# Nanobody variants against a RelE family toxin

The target is a type II toxin-antitoxin system RelE family toxin from Roseobacteraceae.

Target sequence: MKFEILFRSAAMKQFQALSKTDQRLVAAKIDKLGEDASPAGSKKLKGHDSLWRIRSGSLRVVYLQPDSEGRIFILKIGNRGRIYRNL

Starting nanobody, numbered sequentially: QVQLVESGGGLVRTGGSLRLSCAASGSTSFIFNTKWYRQAPGLQREWIATIRLSGSVSYASSVEGRFTGSRENEETVYLYLNNLEPEDTAVYYCEVYDYYSGRRYWGQGTQVTVSS

Every structure and binding outcome here comes from computation rather than experiment.

## 1. I31M/Y97K/D98S

The binder's Ile31 (CDR1) and Asp98 (CDR3) had no steady contacts, while Tyr97 (CDR3) hydrogen-bonded to the backbone of target Ile5. I31M/Y97K/D98S enhanced predicted binding, and the variant became the incumbent.

Met31 packed against target Phe7, Met12 and Phe15, Lys97 formed a salt bridge with target Glu4, and Ser98 grazed target Leu6. Added hydrophobic packing and charge pairing could both have helped.

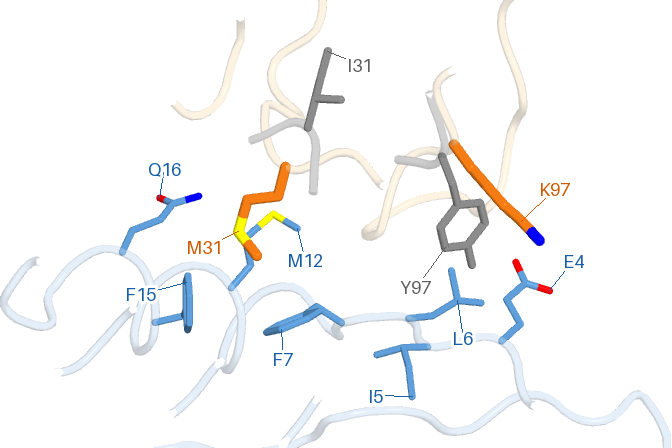
I31M and Y97K near target Glu4, Phe7, Met12 and Phe15, with old side chains gray, new ones orange and target residues blue. Here and below, any dashes link polar atoms that lie close in one sampled model; some don't hold up in repeat predictions, and the text doesn't count them.

## 2. F30L/R52K/S56N

Phe30 in CDR1 had no steady contact; in CDR2, Arg52 packed against target Asp31 and Ser56 brushed it. Bearing F30L/R52K/S56N, the binder was predicted to bind about as strongly, so the incumbent stayed.

Lys52 kept the Asp31 contact, while Leu30 and Asn56 held none. Another long, positive side chain apparently served beside this acidic residue.

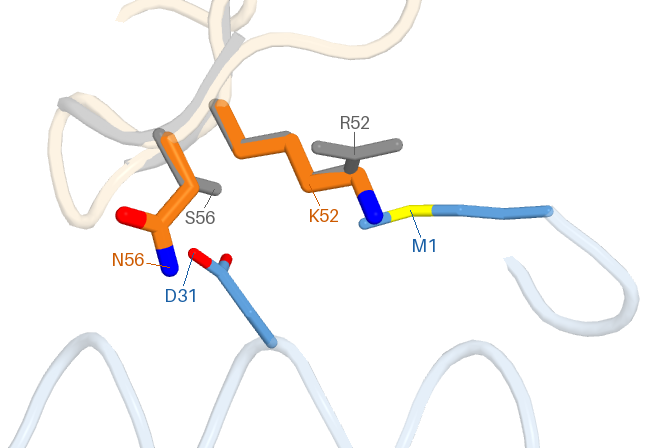
R52K and S56N near target Met1 and Asp31.

## 3. M31L/S98N/Y99W

Met31 lay against the target's hydrophobic patch, and Ser98 grazed target Leu6. Tyr99 in CDR3 packed on target Ile5 and Phe7, with a backbone-to-backbone hydrogen bond to Phe7. With M31L/S98N/Y99W, the complex was predicted to form far less readily.

No reliable binding mode emerged. Branched leucine or bulky tryptophan may have fitted poorly around target Phe7, but neither was tested alone.

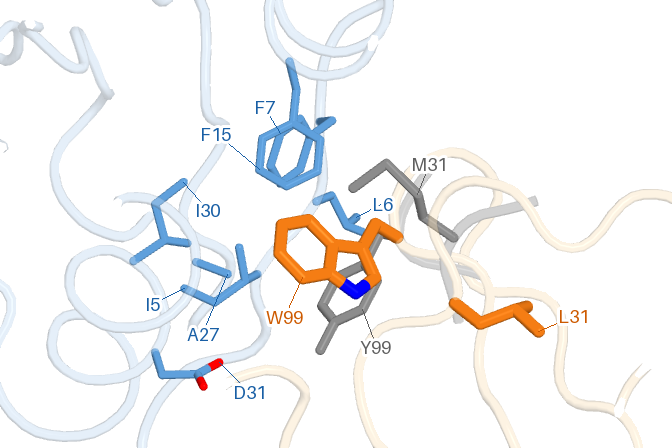
Y99W and M31L near target Ile5, Phe7 and Phe15.

## 4. K97G/Y99S/Y100N

In CDR3, Lys97 paired with target Glu4, Tyr99 lay on target Ile5 and Phe7, and Tyr100 packed against target Ser9 and Met12. Swapping in K97G/Y99S/Y100N gave a much weaker predicted binder.

Gly97 held no contact, and Ser99 and Asn100 only skimmed the surface. The binder shifted: Met31 lost its packing, while Phe30 reached target Met12 and Phe32 reached target Phe7. Shrinking these side chains together probably removed the loop's anchorage.

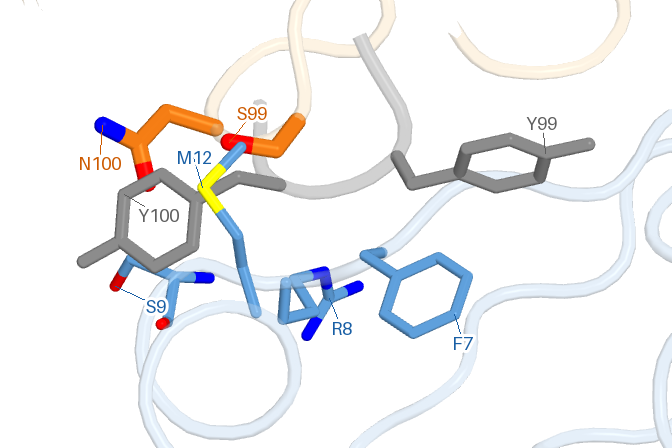
Y99S and Y100N near target Phe7, Ser9 and Met12, with the old binder laid onto the new pose.

## 5. N33R/Y100R/S101T

Asn33 in CDR1 had no steady contact, Tyr100 packed on target Ser9 and Met12, and Ser101 in CDR3 grazed target Leu6. Predicted binding was enhanced by N33R/Y100R/S101T, making this variant the incumbent.

Arg33 brushed target Met1, Arg100 packed on Met12, and Thr101 still grazed Leu6. Arginine's aliphatic stem can lie against methionine, but these contacts did not explain the gain.

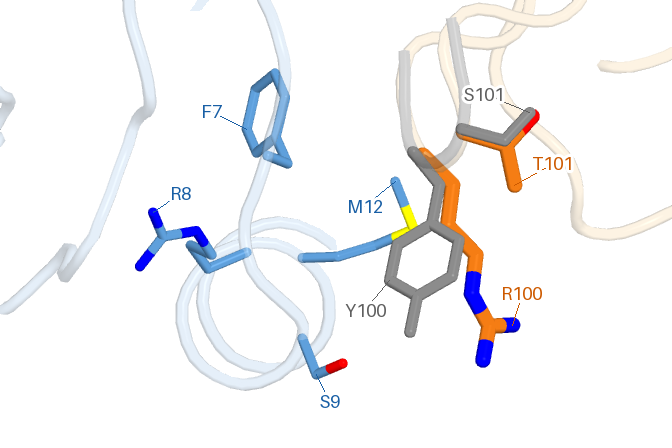
Y100R and S101T near target Ser9 and Met12.

## 6. S29Q/L53P/S56I

Ser29 in CDR1 made a backbone hydrogen bond to target Gln16, and Ser56 brushed target Asp31. Leu53 in CDR2 packed against target Phe7, Phe15, Ala27 and Ile30, its backbone hydrogen-bonding to Asp31. Carrying S29Q/L53P/S56I, the binder was predicted to bind far less strongly.

Gln29 held no contact, Pro53 only grazed Asp31, and Ile56 met target Lys32. In a shifted pose, binder Arg52 and Ser58 bonded to target Glu35, and Tyr99 to Asp31. Proline lacks leucine's reach and its backbone NH, which plausibly unseated the loop.

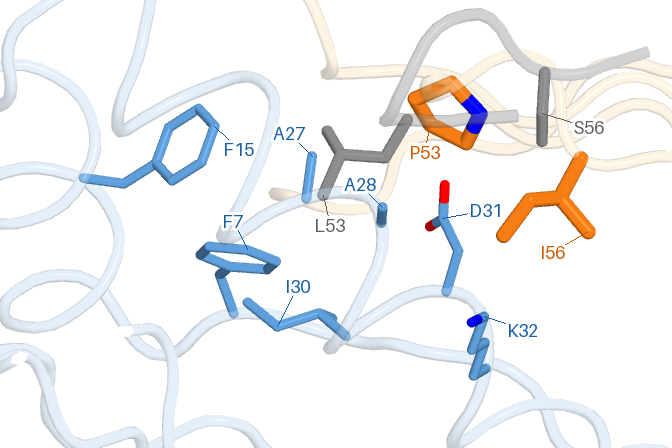
L53P and S56I near target Phe7, Phe15, Asp31 and Lys32.

## 7. R52G/S56I/Y99F

Arg52 packed on target Met1 and Asp31, Ser56 brushed Asp31, and Tyr99 held target Ile5 and Phe7. After R52G/S56I/Y99F, the modelled complex formed much less readily.

Phe99 preserved the packing and backbone bond, whereas Gly52 hardly reached Asp31 and Ile56 had no steady partner. Losing the positive side chain at 52 was a likely cost, though the other swaps could have contributed.

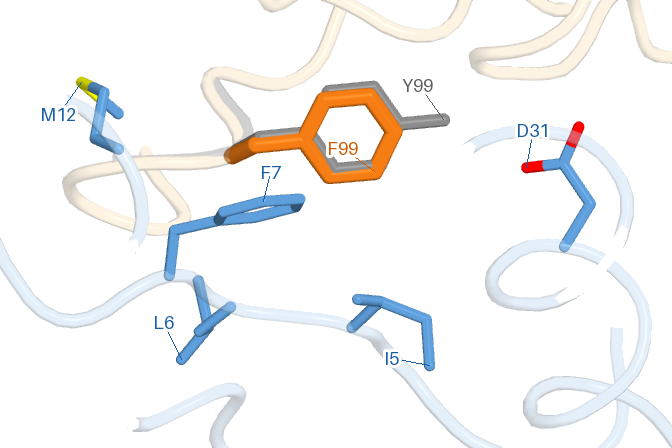
Y99F near target Ile5, Phe7 and Asp31.

## 8. S29G/L53I/S54V

Ser29 bonded to target Gln16, and Leu53 sat in the hydrophobic patch. Ser54 in CDR2 packed on target Ala27 and Ala28 and hydrogen-bonded to target Asp31 through both backbone and side chain. The S29G/L53I/S54V variant ended up a far weaker binder in the prediction.

Its placement was uncertain. Valine lacks serine's hydroxyl, and adjacent β-branched residues may have sat badly against the target helix.

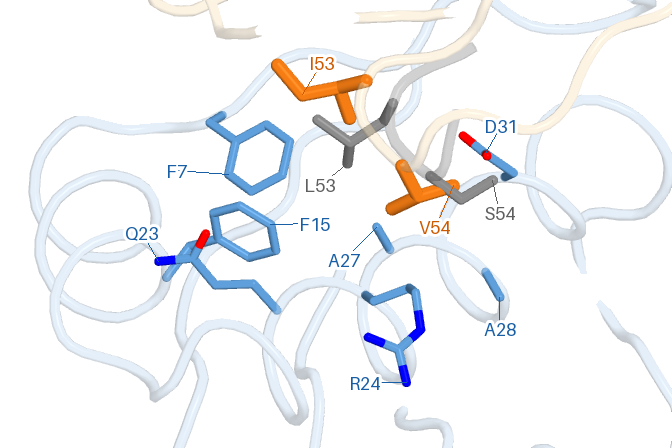
L53I and S54V near target Phe15, Ala27, Ala28 and Asp31, with the variant laid onto the earlier pose.

## 9. S29H/L53K/S56H

Ser29 contacted target Gln16, Leu53 the hydrophobic patch, and Ser56 target Asp31, lightly. S29H/L53K/S56H sharply diminished predicted binding.

No dependable pose was found. Placing a charged lysine among nonpolar target residues was a plausible cause, although the histidines' effects could not be separated.

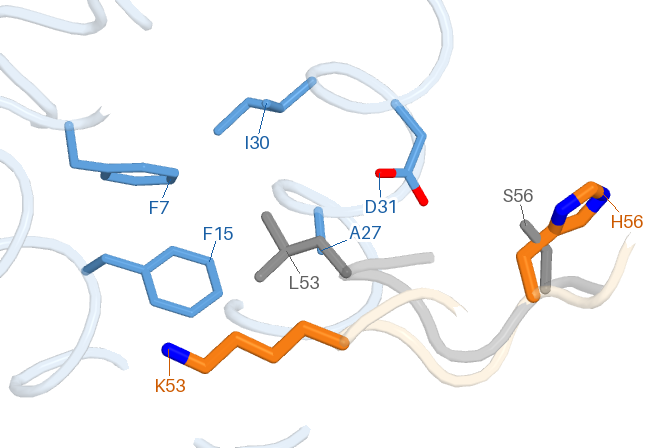
L53K and S56H near target Phe7, Phe15, Ile30 and Asp31, with the variant laid onto the earlier pose.

## 10. S29L

Ser29 made its backbone hydrogen bond to target Gln16. Bearing S29L alone, the binder was predicted to bind more strongly and became the incumbent.

Leu29 had no steady contact, but neighbouring Phe30 now packed on target Phe15. The benefit seemed indirect, perhaps a CDR1 rearrangement that traded a polar bond for aromatic packing.

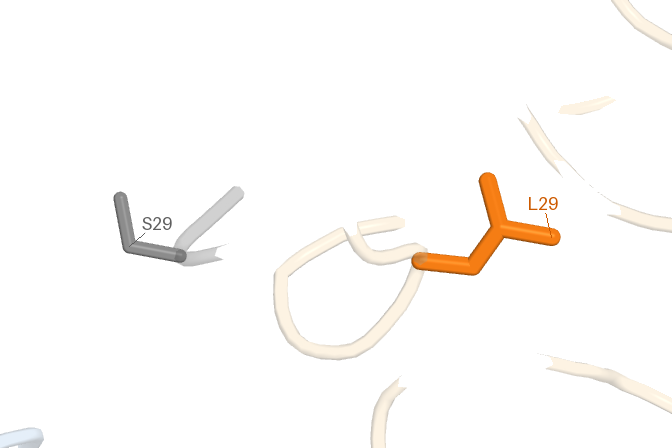
S29L, with the old binder laid onto the new pose and no target residue close enough to draw.

## 11. M31I/S98D/R100Y

Met31 packed on target Phe7, Met12 and Phe15, Ser98 grazed target Leu6, and Arg100 rested on Met12. With the starting residues restored by M31I/S98D/R100Y, the complex was expected to form far less readily.

Ile31 held no contact, Asp98 grazed Leu6, and Tyr100 packed on target Arg8 and Ser9. Binder Phe30 moved from Phe15 to target Gln16. The loss of CDR1's hydrophobic packing probably mattered, echoing variant 1.

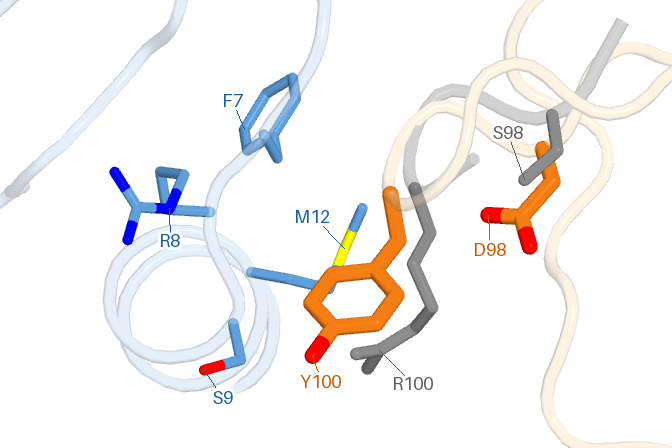
R100Y and S98D near target Arg8, Ser9 and Met12.

## 12. F30G/M31P/T101S

Phe30 packed on target Phe15 and Gln23, Met31 covered the adjoining patch, and Thr101 grazed target Leu6. Swapping in F30G/M31P/T101S left a weaker predicted binder.

Gly30 lost its contacts, Pro31 kept only target Met12, and Ser101 still grazed Leu6. Reduced nonpolar coverage by CDR1 was the likeliest reason.

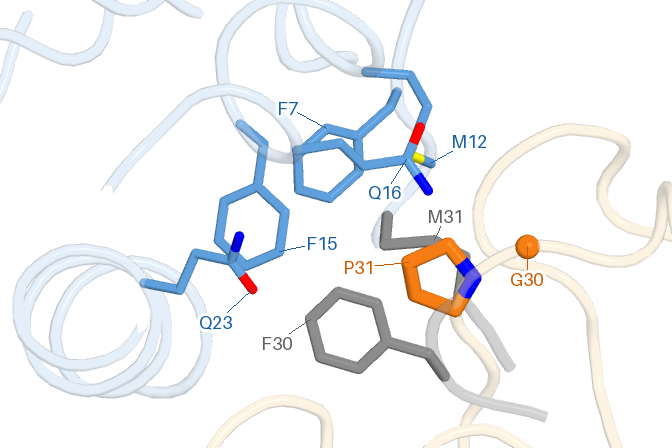
M31P and F30G near target Phe7, Met12, Phe15 and Gln23.

## 13. L53T

Leu53 packed on target Phe7, Phe15, Ala27 and Ile30, with its backbone bonded to target Asp31. Predicted binding was greatly diminished by L53T.

This single swap left no credible pose, directly showing the design's dependence on position 53. Threonine is shorter, polar and β-branched, and probably could not fill leucine's place.

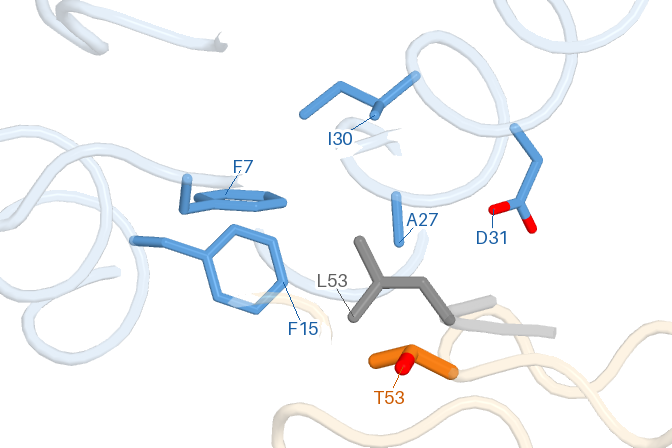
L53T near target Phe7, Phe15, Ala27, Ile30 and Asp31.

## 14. S54M/Y99Q/R100K

Ser54 lay against target Ala27, Ala28 and Asp31, Tyr99 against target Ile5 and Phe7, and Arg100 against target Met12. With S54M/Y99Q/R100K, the binder was predicted to bind much less strongly.

The complex could not be modelled with confidence. Methionine may have crowded the helix, while glutamine offered no ring for packing.

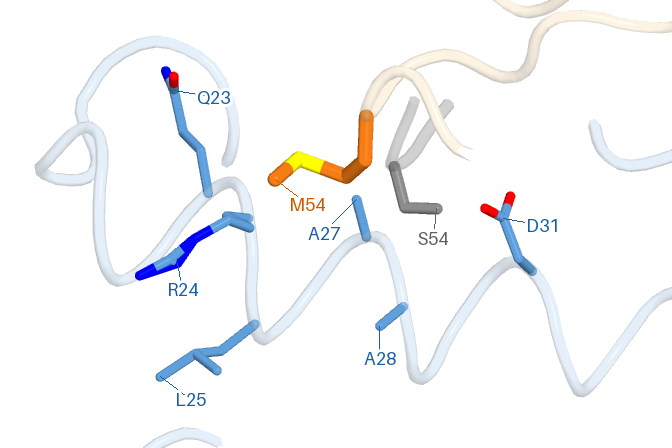
S54M near target Ala27, Ala28 and Asp31, with the variant laid onto the earlier pose.

## 15. M31L/S54Y/Y99F

Met31 and Tyr99 both packed on target Phe7, while Ser54 hydrogen-bonded to target Asp31. Once the binder underwent M31L/S54Y/Y99F, its complex was predicted to form far less readily.

The binding mode was unresolved. Phe99 had kept its contacts in variant 7, so suspicion fell more on tyrosine's bulk at 54 or leucine's shape at 31.

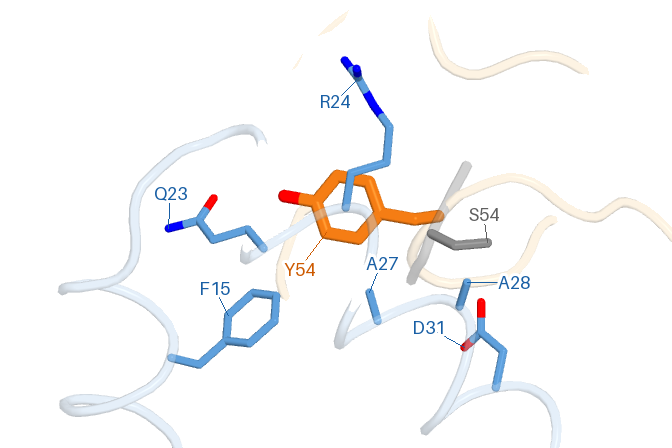
S54Y near target Arg24, Ala27, Ala28 and Asp31.

## 16. Y99M/R100L/G102W

Tyr99 held target Ile5 and Phe7, Arg100 packed on target Met12, and Gly102 in CDR3 skimmed target Glu4 and Leu6. Y99M/R100L/G102W produced a much weaker predicted binder.

Met99 kept the packing and backbone bond, Leu100 met target Ser9 and Met12, and Trp102 packed on target Glu4, Leu6 and Arg71. However, binder Lys97 lost its salt bridge to Glu4. Tryptophan may have displaced it, with the added packing failing to compensate.

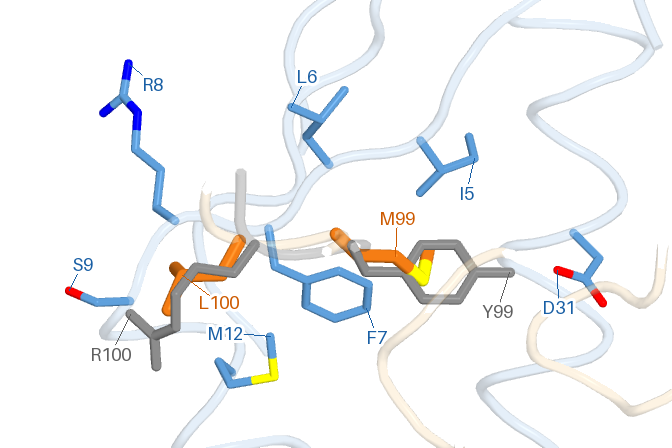
Y99M and R100L near target Ile5, Phe7, Ser9 and Met12.

## 17. F30Y/L53R/R100Y

Phe30 packed on target Phe15 and Gln23, Leu53 occupied the hydrophobic patch, and Arg100 touched target Met12. F30Y/L53R/R100Y severely diminished predicted binding.

No trustworthy pose remained. Arginine at 53, like lysine earlier, probably suited the nonpolar site poorly, though the tyrosines may have added to the loss.

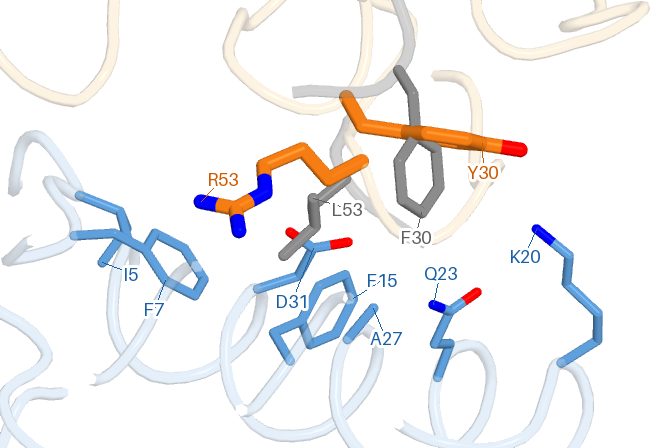
L53R and F30Y near target Phe7, Phe15, Gln23 and Ala27, with the variant laid onto the earlier pose.

## What the target favors

Variant 10 was the best overall, carrying S29L/I31M/N33R/Y97K/D98S/Y100R/S101T. Its interface was modelled confidently, and its predicted binding was far better than the starting design's.

Final sequence: QVQLVESGGGLVRTGGSLRLSCAASGSTLFMFRTKWYRQAPGLQREWIATIRLSGSVSYASSVEGRFTGSRENEETVYLYLNNLEPEDTAVYYCEVKSYRTGRRYWGQGTQVTVSS

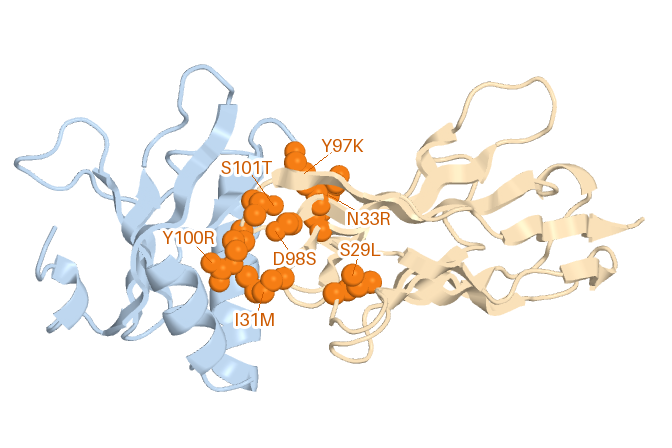
The final complex, with the target pale blue, the binder pale orange and side chains differing from the start shown as orange spheres.

The predictions favored nonpolar coverage of target Phe7, Met12, Phe15, Ala27 and Ile30, supplied by binder Leu53, Met31 and Phe30. Leucine at 29 helped indirectly. Along the target strand, they favored Lys97 opposite Glu4 and Tyr99 against Ile5 and Phe7, with Arg100 resting on nearby Met12. Beside target Asp31, they favored a small hydrogen-bonding serine at 54 and arginine or lysine at 52. The framework's Glu74 retained its salt bridge with target Lys20.

The clearest thing to avoid was replacing Leu53, especially with a short or polar residue. Larger side chains at 54, glycine at 52, tryptophan at 102 and any replacement of Met31 or Tyr99 also accompanied weaker predicted binding, though only in combination with other swaps.